Side-chain chemistry of a minibinder against a DUF6306 domain-containing protein

A helical surface rich in arginine poses an awkward chemical problem. Its charged groups are well solvated, so a binder must repay the cost of displacing water while fitting around long, flexible side chains. The site considered here is such a surface, on a DUF6306 domain-containing protein from Pseudomonadaceae. All structures and binding outcomes described are computational predictions, and none comes from an assay.

The target sequence, possibly a single domain of the protein, is: MNNNEREALIAAFNELLAAERAGAQVAAASLKEVQSEAQRSVLQQIHRGEADSCRRLRDCLLQMGAEPTRERGAFYEKCMAIPDLVERLKLVDRGQQWVIRKLEALLPQLGDPRLREEMEAVLVTHRDNSHDYAARAGQL

The starting minibinder, of 92 residues, is: MSEIERALKELGVDYEEFKEDFEEFFGLPFEEVSGEDFDPKTAKEKLKKLTPEERKELEESMDEFLEIMMKNYPEEVKKVIREMLILAAAAQ

The two are predicted to dock like this:
Amino acid sequence: MNNNEREALIAAFNELLAAERAGAQVAAASLKEVQSEAQRSVLQQIHRGEADSCRRLRDCLLQMGAEPTRERGAFYEKCMAIPDLVERLKLVDRGQQWVIRKLEALLPQLGDPRLREEMEAVLVTHRDNSHDYAARAGQL
Amino acid sequence: MSEIERALKELGVDYEEFKEDFEEFFGLPFEEVSGEDFDPKTAKEKLKKLTPEERKELEESMDEFLEIMMKNYPEEVKKVIREMLILAAAAQ
Repeated sequence: MNNNEREALIAAFNELLAAERAGAQVAAASLKEVQSEAQRSVLQQIHRGEADSCRRLRDCLLQMGAEPTRERGAFYEKCMAIPDLVERLKLVDRGQQWVIRKLEALLPQLGDPRLREEMEAVLVTHRDNSHDYAARAGQL
Repeated sequence: MSEIERALKELGVDYEEFKEDFEEFFGLPFEEVSGEDFDPKTAKEKLKKLTPEERKELEESMDEFLEIMMKNYPEEVKKVIREMLILAAAAQ
């Protein structure tokens, strides 16, 4: 991997980390606002997945000798500006789908099997959580 | 150096990394939980005042934090951290 490819990969991981950090914090804040067990269950699953993804992304960045960003990105403020929890969750799921698309594009470029294993775990988690959200969305 | 920071260091846990893990999971700075040193007897009494639901939620959230953010640490280390965090949260 040349220097330009390495720097692009680090930038991609940090972009994902900022998004995951925002998603985890949105889910944590939203759990304080739930009005039903259905809302709680969906948000708990999303929160767990987003926090796990943050840990995995930070580990990948550290393995590459890069400094993980401390930013959470603008997504947090965008989500929290939506007062209705059902509508907020729609935006949260669009965020999950964005991560899926970024990882689907990124994974073929990962030669390192440890980086690939971590990012495959993030992808599966987001696919499962977005699928589970879609299955339950009419009940929120 | 706070008592919690010293205890984490003795357990082989990097304090700055721990604070980042905590903030990632809970969405708030660890300083809001680690505030002042606390009397364990007083914290234990405050724990008894929690409803069963509140106590269950506190314990489950700490268990999830340890399972997700600190999964690579030995179980004996996580057990000590768990009790310390539960008492610190109750003392607030």

The binder meets the target mainly through its helices 2 and 5. Each mutant carries swaps chosen by a script and is compared with the incumbent, the best design so far, from which it is made. Residues belong to the binder unless assigned to the target.

(1) With E24->D, affinity for the target is predicted to increase greatly. In helix 2, E24 forms a salt bridge with target R21 and rests against target C54. The shorter aspartate keeps the bridge and lies against the arginine itself, which may give a snugger, less mobile pairing. This mutant becomes the incumbent.

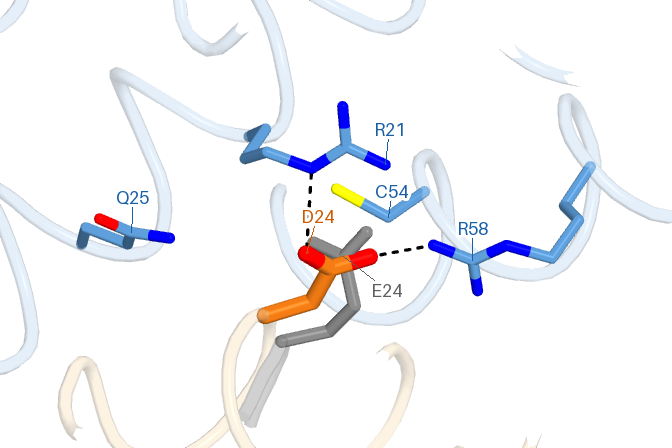
E24->D, with the old side chain in gray, the new one in orange, and target R21, Q25, C54 and R58 in blue. These views use one predicted model apiece and draw its polar contacts as dashes; the text counts only contacts that most of the models share.

(2) The verdict on E20->D with E57->Q is better predicted binding. In helix 2, E20 pairs with target R58 and R70, whereas D20 pairs only with the latter, a loop residue. Position 57, in helix 5, makes no lasting contact before or after. The contacts do not explain the gain, and both swaps are carried forward.

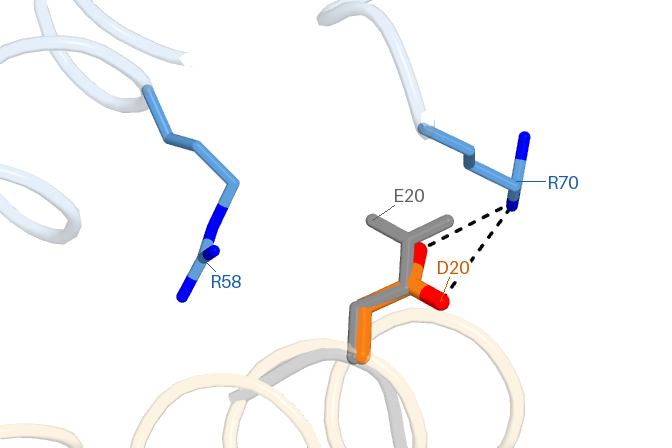
E20->D beside target R58 and R70.

(3) With E64->S introduced, predicted affinity holds about steady. E64, in helix 5, lies along target R48 and forms a salt bridge with it, while serine only grazes it. The bridge seems to add little net benefit, as is common for ion pairs that compete with water. The incumbent stays.

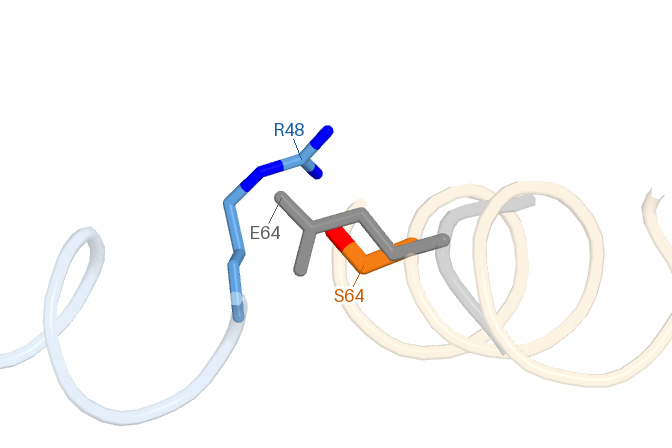
E64->S beside target R48.

(4) If D21->H, D24->E and I68->F are tested together, they should come out far behind the incumbent. D21 in helix 2 pairs with target R55 and R58, D24 with target R21 and R58, and I68 in helix 5 sits against target R48, A51 and D52. The mutant cannot be placed reliably. Reversing the first swap probably hurts, and lost charge or added bulk may compound it.

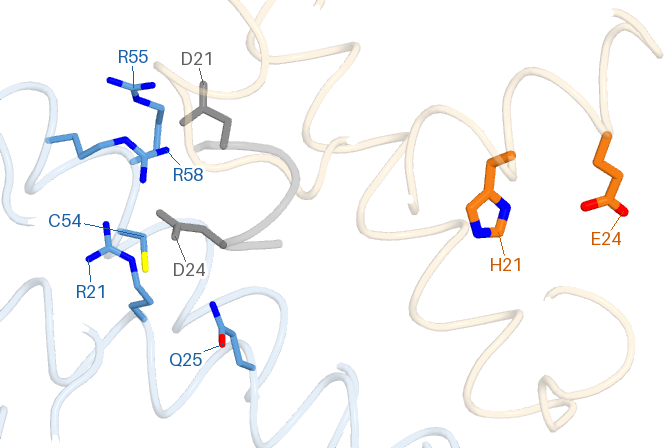
D24->E and D21->H, laid onto the earlier design's pose, with target R21, Q25, C54, R55 and R58.

(5) In the event of D21->Y with G27->L, affinity is expected to decrease sharply. Tyrosine cannot replace the salt bridges from D21 to target R55 and R58. G27 only brushes target Q25, but its loop may need the flexibility of glycine. With no dependable model of the complex, either explanation remains open, and neither swap is kept.

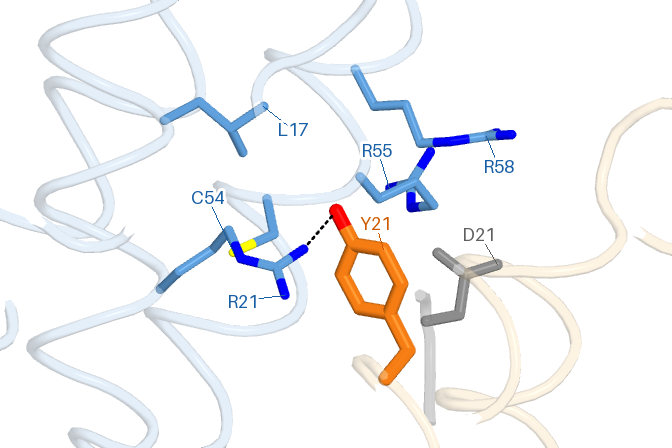
D21->Y among target L17, R21, C54, R55 and R58.

(6) In short, D20->E with D24->E is predicted to give much worse binding. E20 reaches target R58 as well as R70, and E24 keeps its bridges while shifting its packing from target R21 to C54. Elsewhere, M69 loses touch with target A51. The longer acids may hold the helices in a poorer fit despite the extra ion pairing, and the aspartates stay.

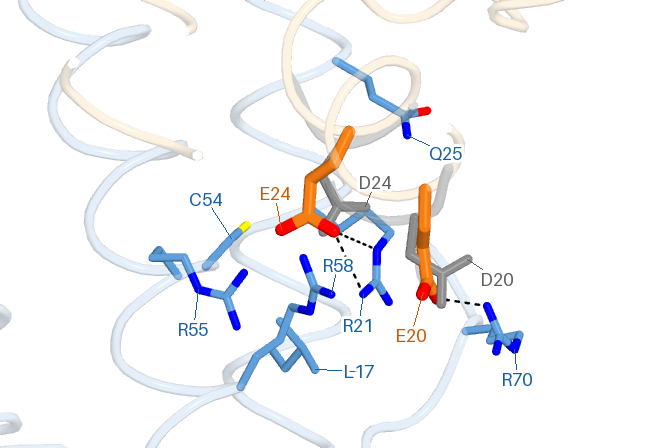
D24->E and D20->E among target L17, R21, Q25, C54, R55, R58 and R70.

(7) With E17->K and E64->K introduced, computed affinity falls steeply. In the incumbent, E17 in helix 2 skims target L62 and E64 pairs with target R48; the mutant has no convincing bound arrangement and is dropped. Since serine is tolerated at 64, repulsion between the new lysines and the target's arginines is a likelier cause than the lost bridge.

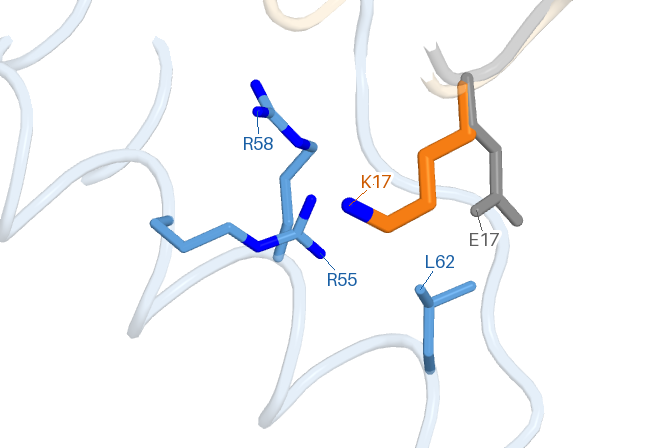
E17->K, laid onto the earlier design's pose, with target R55, R58 and L62.

(8) If E54->Q is tested, it should come out roughly level with the incumbent. This helix 5 position makes no persistent target contact as either acid or amide, which plausibly explains the indifference. The swap is not retained.

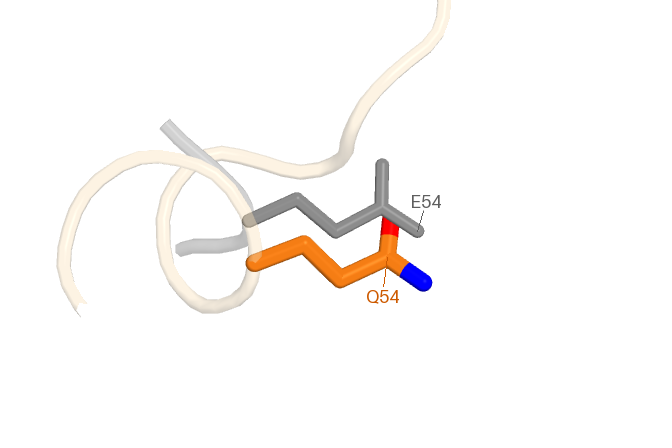
E54->Q, with no target residue near enough to be drawn.

(9) Given D20->T, F25->Y and I68->E, affinity is predicted to decrease greatly. D20 pairs with target R70, while F25 in helix 2 covers target H47 and A51 and makes a backbone hydrogen bond to that histidine. The swaps remove an acid, add a hydroxyl to the ring and put a carboxylate where I68 meets target D52. Any could be costly, but the mutant's placement is uncertain, and it is discarded.

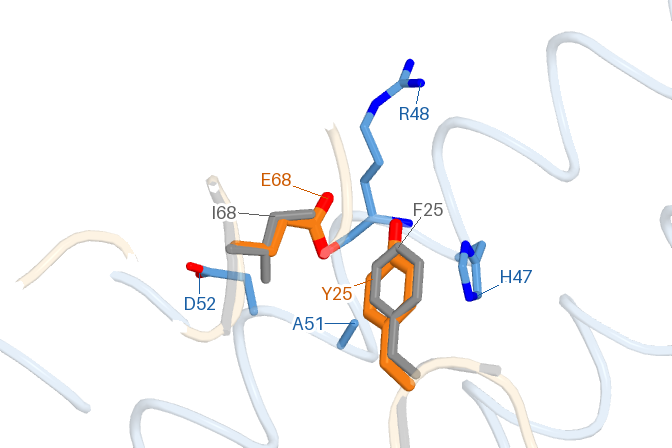
F25->Y and I68->E, laid onto the earlier design's pose, with target H47, R48, A51 and D52.

(10) In summary, F26->L with M69->L is predicted to give far weaker binding. F26 in helix 2 scarcely reaches target A28, and M69 in helix 5 leans on target A51 and R55. No trustworthy complex emerges, and the incumbent stands. Both swaps preserve hydrophobicity, so shape may be at fault, either at the interface or within the binder.

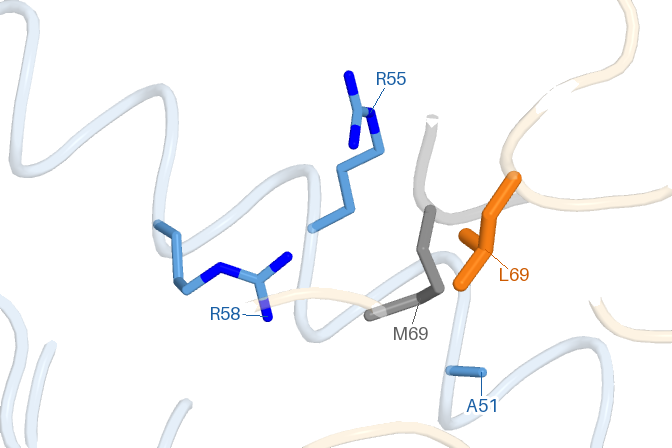
M69->L beside target A51, R55 and R58.

(11) With D24->I, K41->E and M69->F introduced, predicted affinity rises. I24 gives up salt bridges to nestle against target R21, A51 and C54, F69 keeps the partners of methionine, and position 41 in helix 4 remains out of contact. E17 gains a bridge to target R58, while D20 gains one to target R21 and settles against target R70. Conversely, D21 loses its bridge to target R55, K71 its bridge to target D52, and F25 its packing on target A51. Covering a nonpolar patch may outweigh these losses, though no swap is isolated. All three are carried forward.

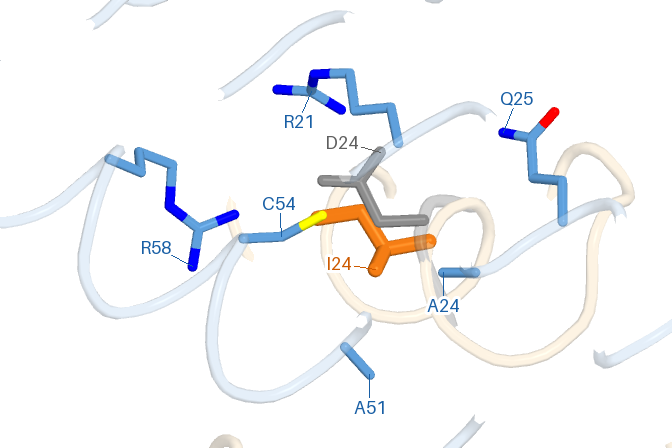
D24->I among target R21, A24, Q25, A51, C54 and R58.

(12) If tested, the combination of D20->E, F25->D and E64->L should trail the incumbent badly. It lengthens the acid that pairs with target R21, R58 and R70, removes the ring lying on target H47, and removes the charge facing target R48. Replacing an aromatic contact with a carboxylate seems especially costly, but no reliable structure supports that inference. The mutant is set aside.

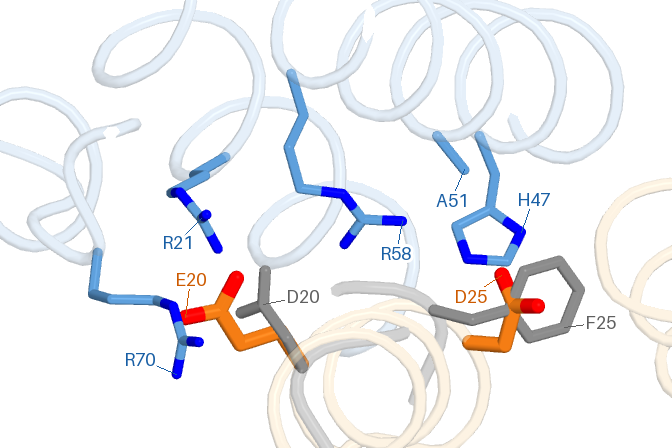
D20->E and F25->D, laid onto the earlier design's pose, with target R21, H47, A51, R58 and R70.

(13) In the event of E17->W, affinity is expected to decrease. Tryptophan exchanges a salt bridge with target R58 for packing against target R58 and P68, and D20 also loses its bridge to that arginine. Added surface apparently fails to repay the lost charge pairing, so E17 stays.

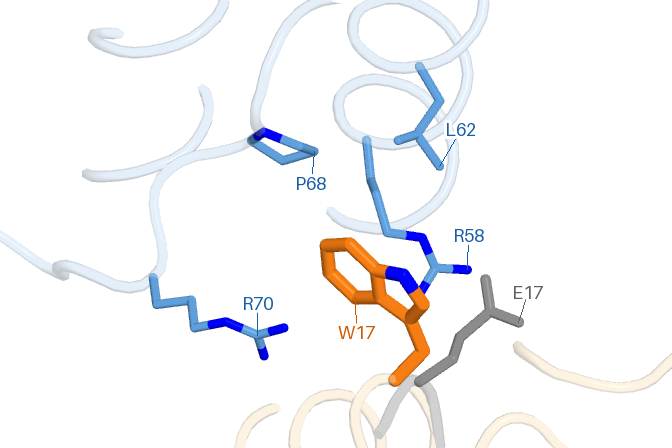
E17->W beside target R58, L62, P68 and R70.

(14) The verdict on K48->A, E64->S and A88->I is better predicted binding. Positions 48 in helix 4 and 88 in helix 6 have no stable target contact in either form, and S64 again gives up the bridge to target R48. That swap alone was about neutral in an earlier background. These contacts leave the gain unexplained, although an effect on the binder's own fold is possible. The mutant becomes the incumbent.

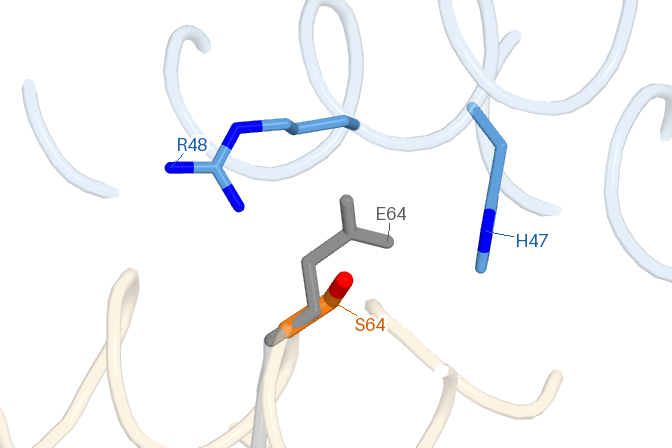
E64->S beside target H47 and R48.

(15) With D20->Q introduced, modelled affinity falls. Glutamine still rests on target R70 but forfeits the salt bridges to target R21, R58 and R70, and I24 slips off target R21. This suggests that the charge at 20 both holds the arginines and helps arrange neighbouring packing. D20 is retained.

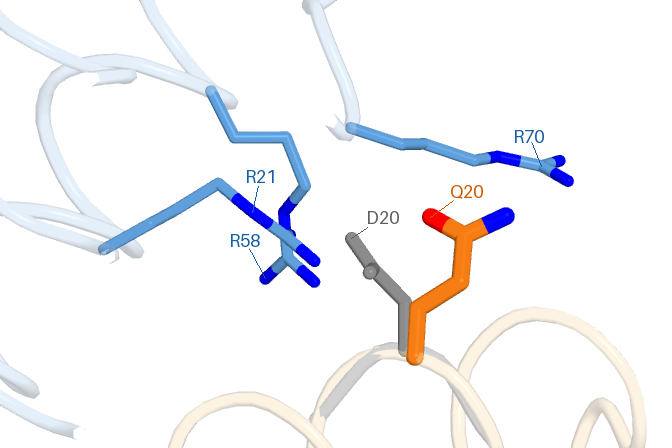
D20->Q among target R21, R58 and R70.

(16) If I24->V, E67->T and I68->H are tested together, they should finish behind the incumbent by a large margin. V24 keeps target R21 but misses target A51 and C54, and H68 retains only target D52. Position 67 in helix 5 has no regular partner either way. D20, Q57 and F69 also lose contacts with target R58, R40 and R55, respectively. Poorer nonpolar filling seems to loosen the wider interface, and the swaps are dropped.

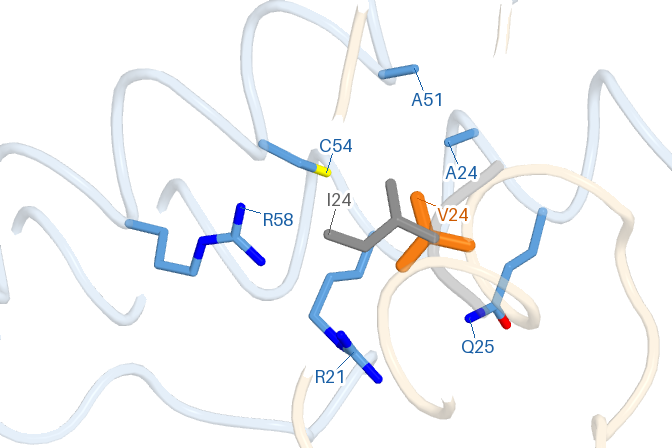
I24->V among target R21, A24, Q25, A51, C54 and R58.

(17) Given I24->M, F25->L and F69->Q, affinity is predicted to decrease sharply. M24 loses target A51 but adds a backbone hydrogen bond to target Q25. L25 keeps its backbone bond to target H47 without covering that residue, and Q69 trades packing for a hydrogen bond to the backbone of target A51. Elsewhere, E23, F26 and I68 gain contacts, while D20 loses its bridge to target R21 and I68 its backbone bond to target R55. The new contacts apparently cannot replace the original fit, and the incumbent stands.

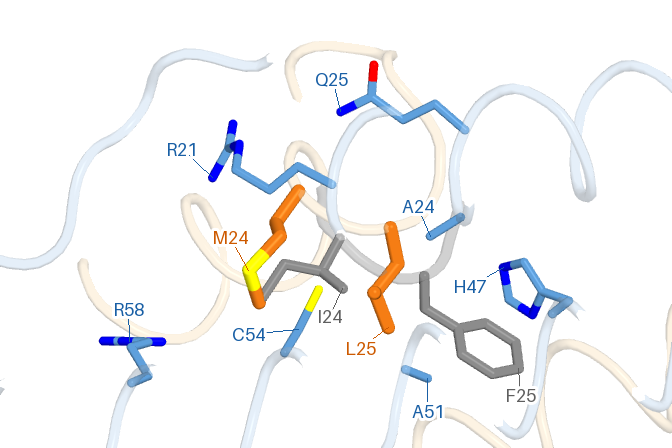
I24->M and F25->L among target R21, A24, Q25, H47, A51, C54 and R58.

(18) In brief, Q57->E is expected to leave binding about unchanged. In this incumbent, Q57 lies against target R40 and hydrogen-bonds to it, whereas glutamate forms a salt bridge. The added attraction may be offset by the cost of desolvating a charge. Q57 stays.

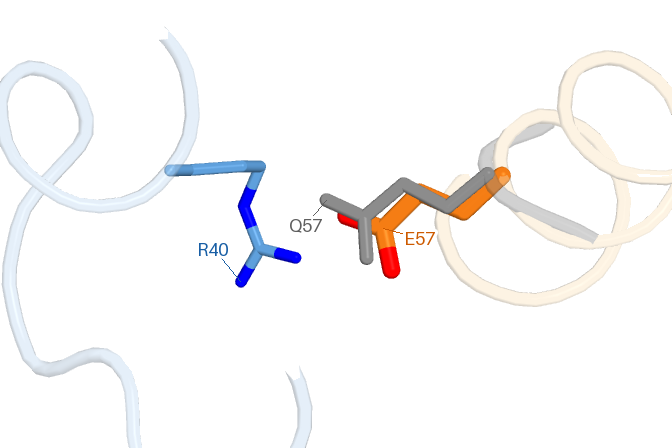
Q57->E beside target R40.

The best design overall is mutant 14, which has a confidently modelled interface and is predicted to bind far better than the start. Its net swaps are E20->D, E24->I, K41->E, K48->A, E57->Q, E64->S, M69->F and A88->I.

Its sequence is: MSEIERALKELGVDYEEFKDDFEIFFGLPFEEVSGEDFDPETAKEKLAKLTPEERKQLEESMDSFLEIFMKNYPEEVKKVIREMLILIAAAQ

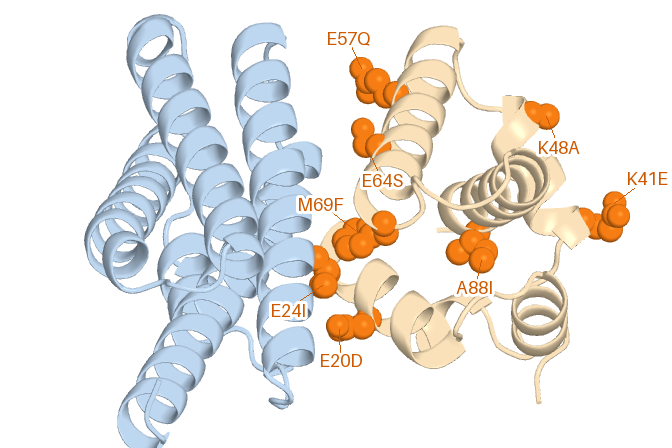
The final complex, with the target in pale blue, the binder in pale orange, and side chains that differ from the start as orange spheres.

The predictions favor a binder that sets acids against the target's arginine cluster and hydrophobic side chains over the patch around target A51. On helix 2, position 20 is best served by aspartate, facing target R21, R58 and R70, with D21 also engaging target R58. At 24, aspartate is preferred to glutamate, and the best design uses isoleucine to span target R21, A51 and C54. F25 supplies a ring for target H47 and A51, while I68 and F69 on helix 5 complete the nonpolar cover. Support for these hydrophobic residues and for D21 comes only from combined swaps. Charge appears optional opposite target R40 and R48, where Q57 and S64 suffice.

The predictions disfavor removing the acid at 17, 20 or 21, and adding lysines that face the arginines. They also count against combinations that shrink I24 or put polar residues at 25, 68 or 69. Even swaps that preserve charge or hydrophobicity call for caution, because this site appears to select for length and shape as well.